Target, 1,4-dihydroxy-2-naphthoyl-CoA hydrolase from Marinobacterium: MNAPLIYKRRPQWGDTDAAQIVYTGRIADYVLEAIDHFMREVLKMPWFELNIDEHIGTPFVSVKYDIFAPLTPRSELDCKVLVSKVGQTSVGFHVTIRNDDGLKCVEAKTVNVFVDNQSMTKIDIPDKYRDLLESYVKACGEIDD

Starting design, a 77-residue minibinder: MISIEGRFDEDGKLRVKIILPDGRKYNIEISEFKPTPNGLRAKVYIKEKGISFEIELPRNSQILLFNAIREVAKLFS

The site on the target comprises a strand running from V61 to I67, the loop from G57 to F60 that leads into it, and nearby helical residues including T24, G25, A28, D29, L32, W47 and N51. The binder's first strand pairs with the target strand, with backbone hydrogen bonds from binder I2, I4, G6 and F8 to target I67, Y65, V63 and V61, respectively. Binder Q62 and I63, in a loop, and L65, F66, I69 and R70, in the following helix, cover the adjoining surface.

All structures here are predictions, and changes in binding are judged by a computed score rather than by experiment. Each mutant is made from and compared with the template, meaning the top-scoring design at that point.

## Mutant 1: L65E, F66D

Together, L65E and F66D are predicted to impair binding greatly. In the template, these binder helix residues cover a hydrophobic patch: L65 lies against target F60, S62 and V63, and F66 against target A28, V31, L32, F60 and V63. The glutamate keeps the leucine's neighbours. The aspartate retains only L32 and, although it hydrogen-bonds to target Y65, sits near the like charge of target D29. Binder Q62 also loses its backbone bond to target F60. Burying carboxylates on a nonpolar surface is the likely cost, though their separate shares are unknown.

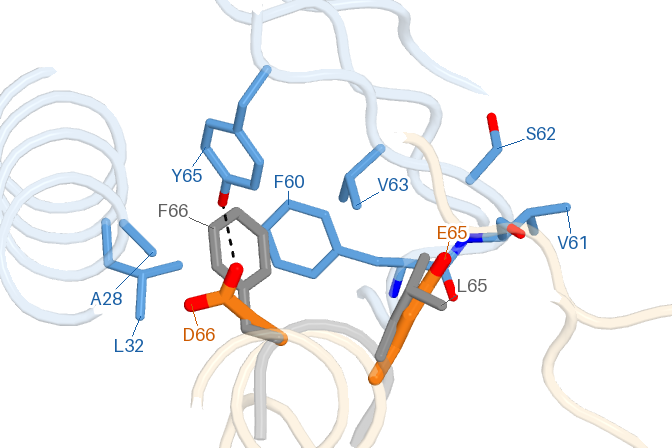
Binder F66D and L65E near target L32, F60, V63 and Y65, with old side chains gray, new ones orange and target residues blue. Here and below, any dashes link polar atoms that lie close in one sampled model; a bond that most other predictions lack is treated as absent in the text.

## Mutant 2: L65Y

With L65Y alone, predicted binding is much weaker. The tyrosine still meets target F60 and picks up V61, but gives up the leucine's contacts with target S62 and V63. A long, rigid ring with a polar tip probably cannot settle where leucine fits.

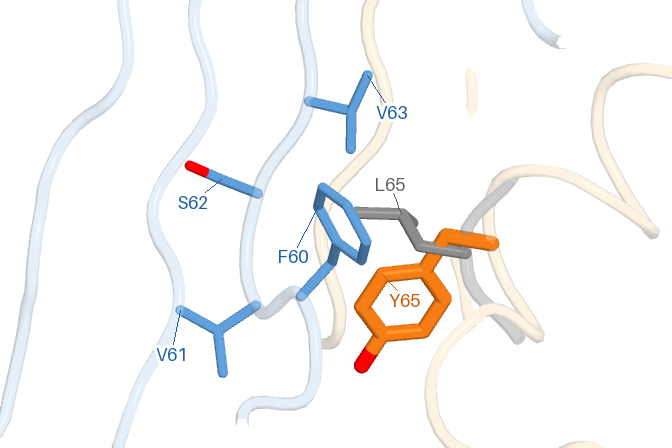
Binder L65Y beside target F60, V61, S62 and V63.

## Mutant 3: S3N, L65F, F66L

The combination of S3N, L65F and F66L is inferior by the score. Binder N3 keeps the strand's hydrogen bond to target D66 and adds one to the backbone of target Y65, while binder E5 gains a salt bridge to target K64. In the helix, binder F65 preserves the leucine's contacts, and binder L66 trades target A28, V31 and V63 for Y65. Both helix positions remain hydrophobic, so shape may be the problem, but no substitution is isolated.

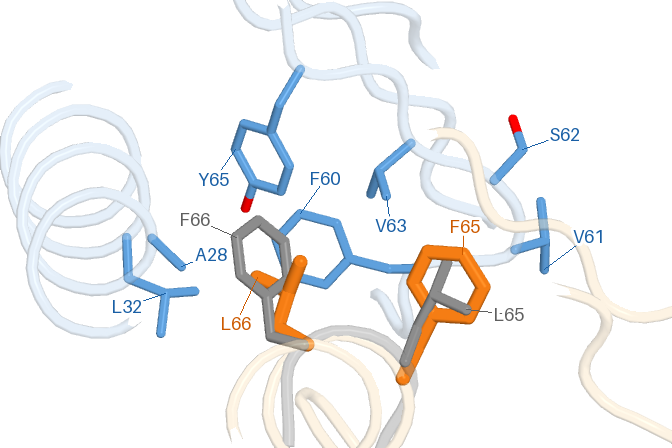
Binder F66L and L65F among target A28, L32, F60, V63 and Y65.

## Mutant 4: R7N

R7N leaves predicted binding essentially unchanged. The arginine in the binder's first strand rests against target S62, and the asparagine hydrogen-bonds to that serine instead. Neither the positive charge nor the new bond appears to matter much, and the template keeps R7.

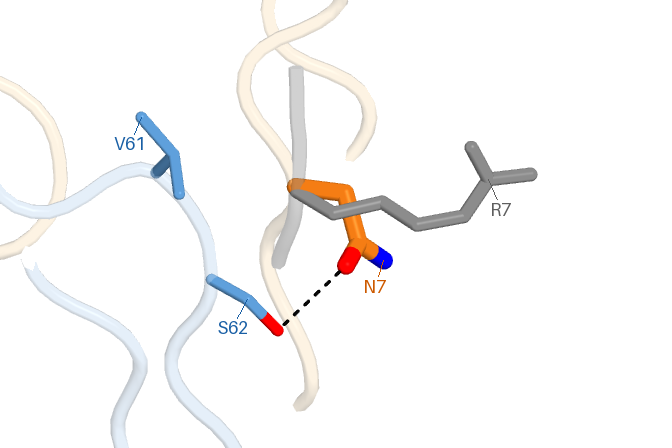
Binder R7N next to target V61 and S62.

## Mutant 5: E5W, F8H, Q62Y

Combining E5W, F8H and Q62Y makes little difference to the score. Binder W5 stays against target K64 and hydrogen-bonds to target S62, while binder H8 keeps the backbone pairing with target V61 and adds side-chain contact. In the loop, binder Y62 loses the glutamine's contact with target N51 and its bond to the T58 backbone, reaching P59, N117 and M120 instead. Gains and losses may cancel, and the template is unchanged.

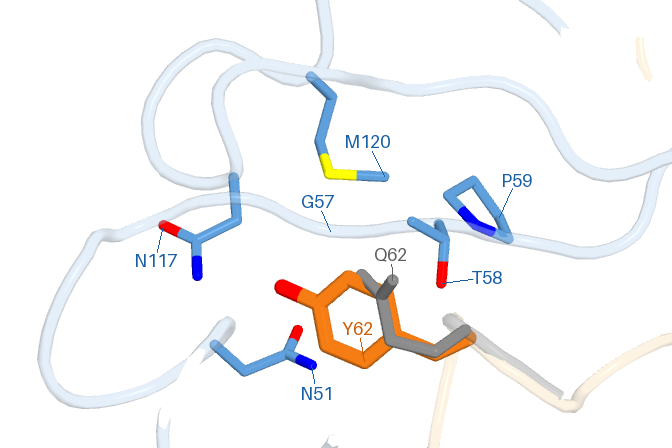
Binder Q62Y with target N51, G57, T58, P59, N117 and M120.

## Mutant 6: E5D, R41M, Q62D

E5D, R41M and Q62D are together predicted to improve binding. Binder D5 touches target K64 as the glutamate does, and binder position 41 has no lasting contact with the target in either form. The visible change is at binder D62, which retains the bonds to the target T58 and F60 backbone, adds contact with T58 and P59, and hydrogen-bonds to W47 and N51. A short carboxylate suits these indole and amide donors, making Q62D the most plausible cause, although it is not tested alone. All three substitutions enter the template.

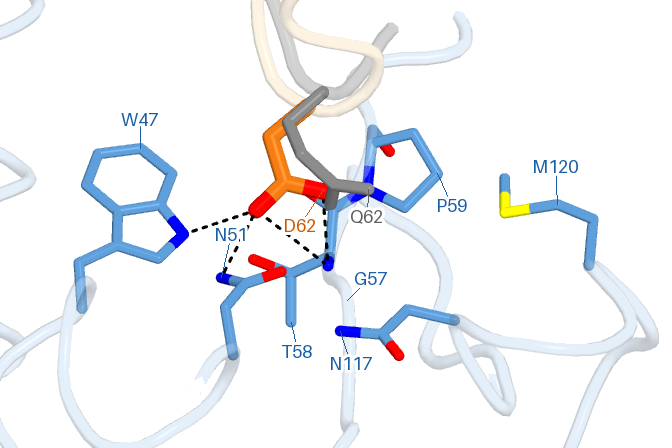
Binder Q62D with target W47, N51 and the loop from G57 to P59.

## Mutant 7: F66I

On making F66I, the modelled interaction gets stronger. The isoleucine in the binder helix holds on to target L32, F60 and V63, while the phenylalanine's contacts with target A28 and V31 disappear. The gain is therefore not explained by added contact; a compact, branched side chain may simply fit the patch with less strain. I66 is carried forward.

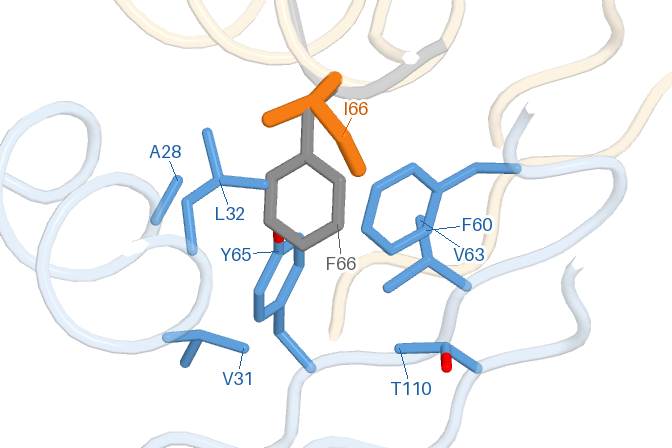
Binder F66I near target A28, V31, L32, F60 and V63.

## Mutant 8: S61G, I69H

Pairing S61G with I69H gives a large predicted loss. Binder S61, in the loop, only grazes target P59 and M120, and the glycine grazes just P59. In the helix, binder H69 stays against target Y65 and adds a hydrogen bond to the target V63 backbone, but binder D62 loses its bond to target W47. The glycine may loosen the loop, or the polar ring may suit the Y65 surface less well than isoleucine; this mutant cannot distinguish the two.

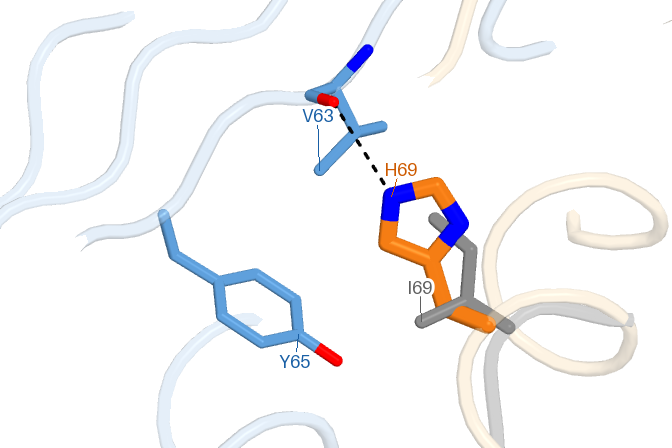
Binder I69H beside target V63 and Y65.

## Mutant 9: F8L, R70K

With F8L and R70K, predicted binding is stronger. Binder L8 keeps the backbone pairing with target V61 and adds nonpolar contact with it. Binder K70 preserves the arginine's salt bridge to target D29 and its contact with G25, and also lies along A28 and D29. Either closer fit could account for the gain, and the template takes on both substitutions.

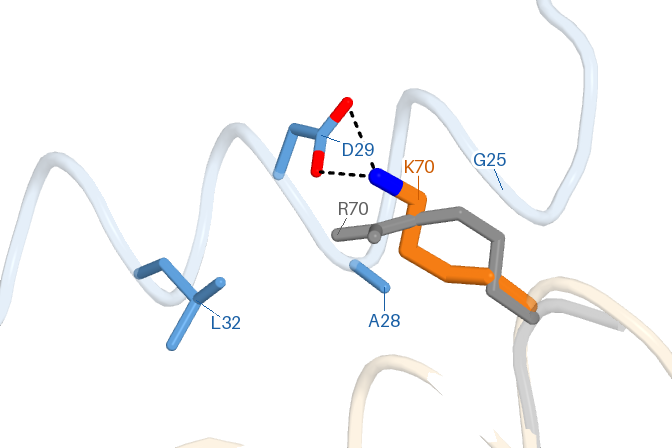
Binder R70K with target G25, A28, D29 and L32.

## Mutant 10: G6S, I63S, I69N

The mutant carrying G6S, I63S and I69N is far inferior by the score. Binder S6 maintains the pairing with target V63 and adds a hydrogen bond to its backbone. However, binder S63 only brushes target L32 and F60, which the isoleucine covers, and binder N69 makes only faint contact with target V63 and Y65. Lost hydrophobic burial is a likely explanation, though the serine in the strand may also contribute.

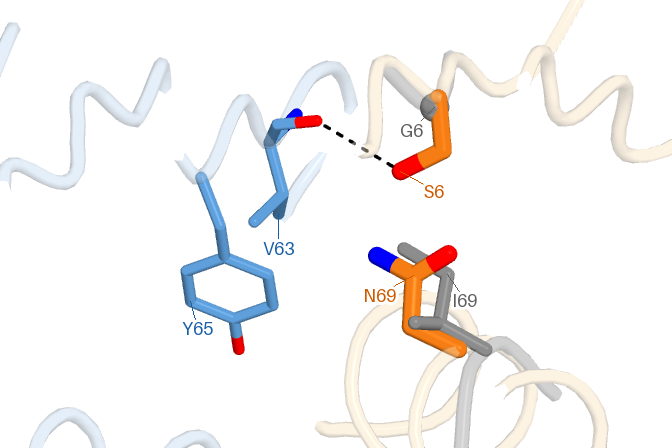
Binder G6S and I69N near target V63 and Y65.

## Mutant 11: I4E, A73L

I4E with A73L is predicted to impair binding severely. Binder I4 both pairs with target Y65 and rests against it, whereas E4 has no consistent target contact. The binder docks differently: its M1 and I2 leave target F68 and I67, and its L14, R15 and K17 now meet the strand at target V61 and V63. Binder L73 touches target T24, as the alanine does. An acid in place of I4 plausibly disrupts the pairing, but the bulkier leucine could also displace the helix.

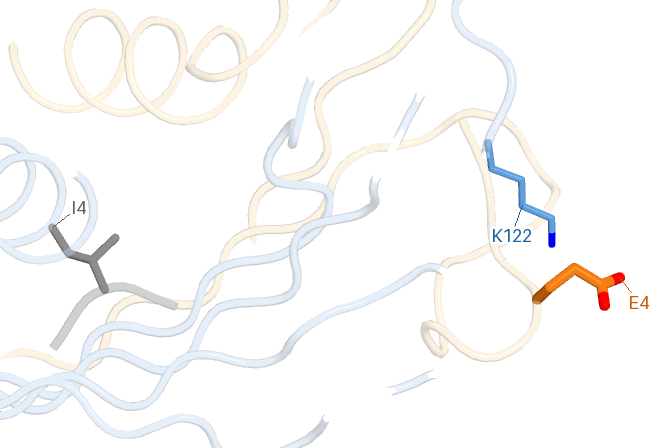
Binder I4E with target K122, the old binder being overlaid on the new pose.

## Mutant 12: I2M, R7Y, I66W

After I2M, R7Y and I66W, the modelled interaction gets weaker. Binder M2 keeps its hold on target I67 and reaches T24, and binder Y7 stays against target S62. Binder W66 spreads beyond the isoleucine's footprint to target A28, V31 and Y65. Meanwhile binder I63, K70 and A73 lose close contact with target L32, D29 and T24, respectively. The large indole may prop the helix away, which would agree with the predicted preference for isoleucine over phenylalanine here.

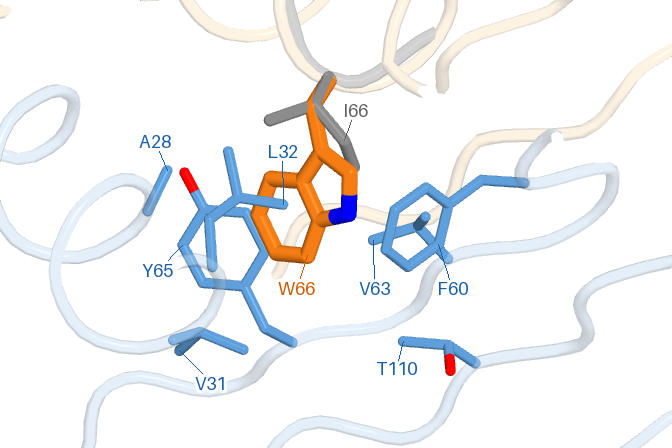
Binder I66W among target A28, V31, L32, F60, V63 and Y65.

## Mutant 13: I4R, I63Y

Introducing I4R and I63Y results in a predicted loss. Binder R4 preserves the strand pairing and hydrogen-bonds to target T24 and Y65, while binder Y63 adds target W47 to its contacts with L32 and F60. Yet binder R7, K70 and A73 draw back from target S62, D29 and T24, respectively. The larger side chains may make their new contacts at the expense of the surrounding fit, and either could be responsible.

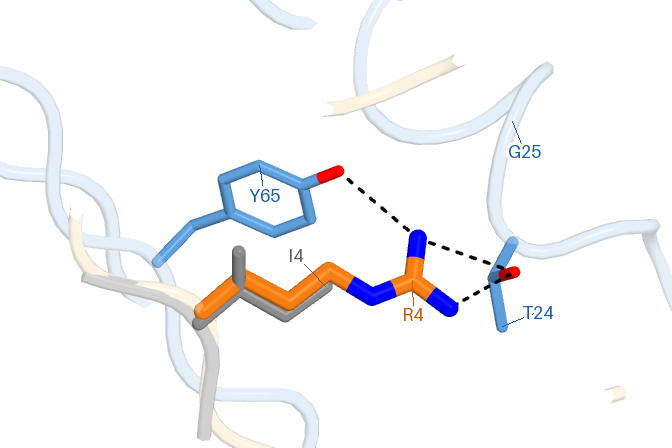
Binder I4R with target T24, G25 and Y65.

## Mutant 14: R7K

R7K scores about level with the template. The binder's lysine only skims target V61 and S62, where the arginine lies against S62. As with asparagine, the result suggests that this side chain contributes little, and R7 stays.

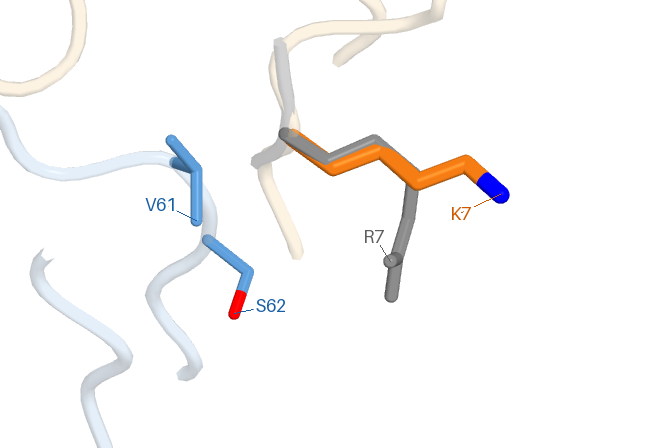
Binder R7K next to target V61 and S62.

## Mutant 15: S3I, I4V, L8N

Predicted binding is much the same with S3I, I4V and L8N. Binder I3 exchanges the serine's hydrogen bond to target D66 for contact with target K64. Binder V4 and N8 keep both the backbone pairing and the side-chain contacts with target Y65 and V61, respectively. The strand seems to tolerate these changes because its register is preserved, and none is adopted.

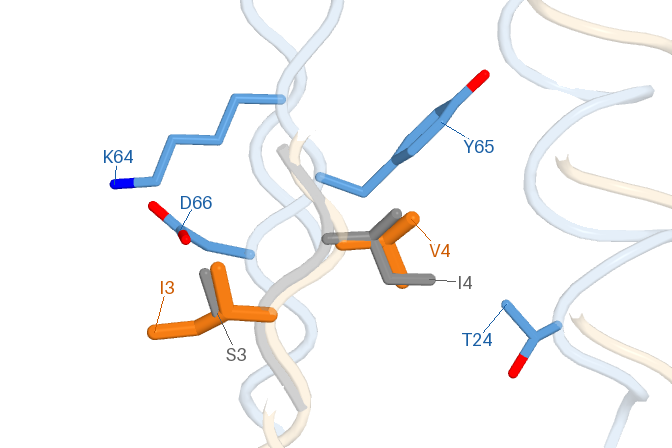
Binder I4V and S3I with target T24, K64, Y65 and D66.

## Mutant 16: G6L

G6L is predicted to impair binding. The backbone pairing with target V63 survives, but the leucine finds no side-chain contact of its own with the target. Binder I69 gains target V63, while binder I4 loses side-chain contact with target Y65 and binder K70 leaves target A28. Glycine probably leaves room for the binder's strand and helix to sit close against the target.

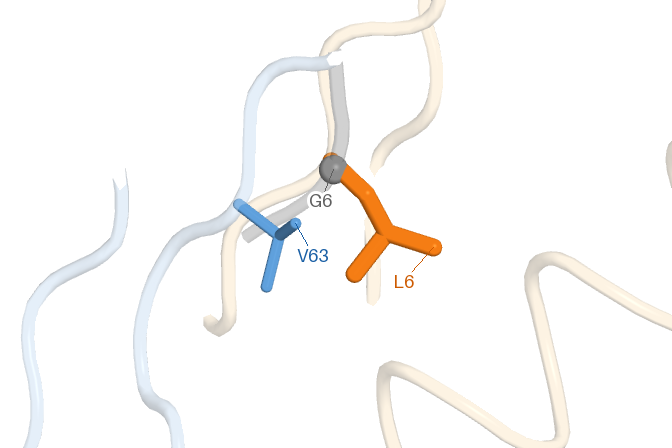
Binder G6L opposite target V63.

## The final design

The best design is mutant 9, which carries E5D, F8L, R41M, Q62D, F66I and R70K. It is far superior to the starting design by the score, and its interface is predicted with confidence.

Final sequence: MISIDGRLDEDGKLRVKIILPDGRKYNIEISEFKPTPNGLMAKVYIKEKGISFEIELPRNSDILLINAIKEVAKLFS

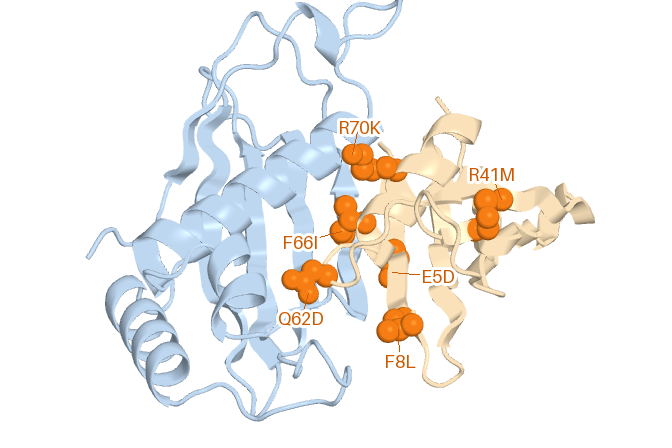
The whole final complex, with the target pale blue, the binder pale orange and the side chains that differ from the start as orange spheres.

## What the target wants

The predictions favor a binder strand paired with target V61, V63, Y65 and I67. Binder position 4 does well with isoleucine or valine against target Y65, and position 6 with glycine. Position 7 accepts arginine, asparagine or lysine, and positions 3, 5 and 8 also seem permissive, although they change only in combination.

Over target L32, F60, V63 and Y65, the predictions favor aliphatic side chains of moderate size: binder I63, L65, I66 and I69. The single substitutions give the firmest evidence, ranking leucine above tyrosine at 65 and isoleucine above phenylalanine at 66. At the rim, the favored design places binder D62 against target W47 and N51, and binder K70 against target D29, each introduced alongside other changes.

The models argue against charged or polar residues on the hydrophobic patch, large rings in the helix positions facing it, a charge at binder position 4 and bulk at position 6. Added hydrogen bonds and contacts are a poor guide, since several mutants gain them while predicted binding gets weaker.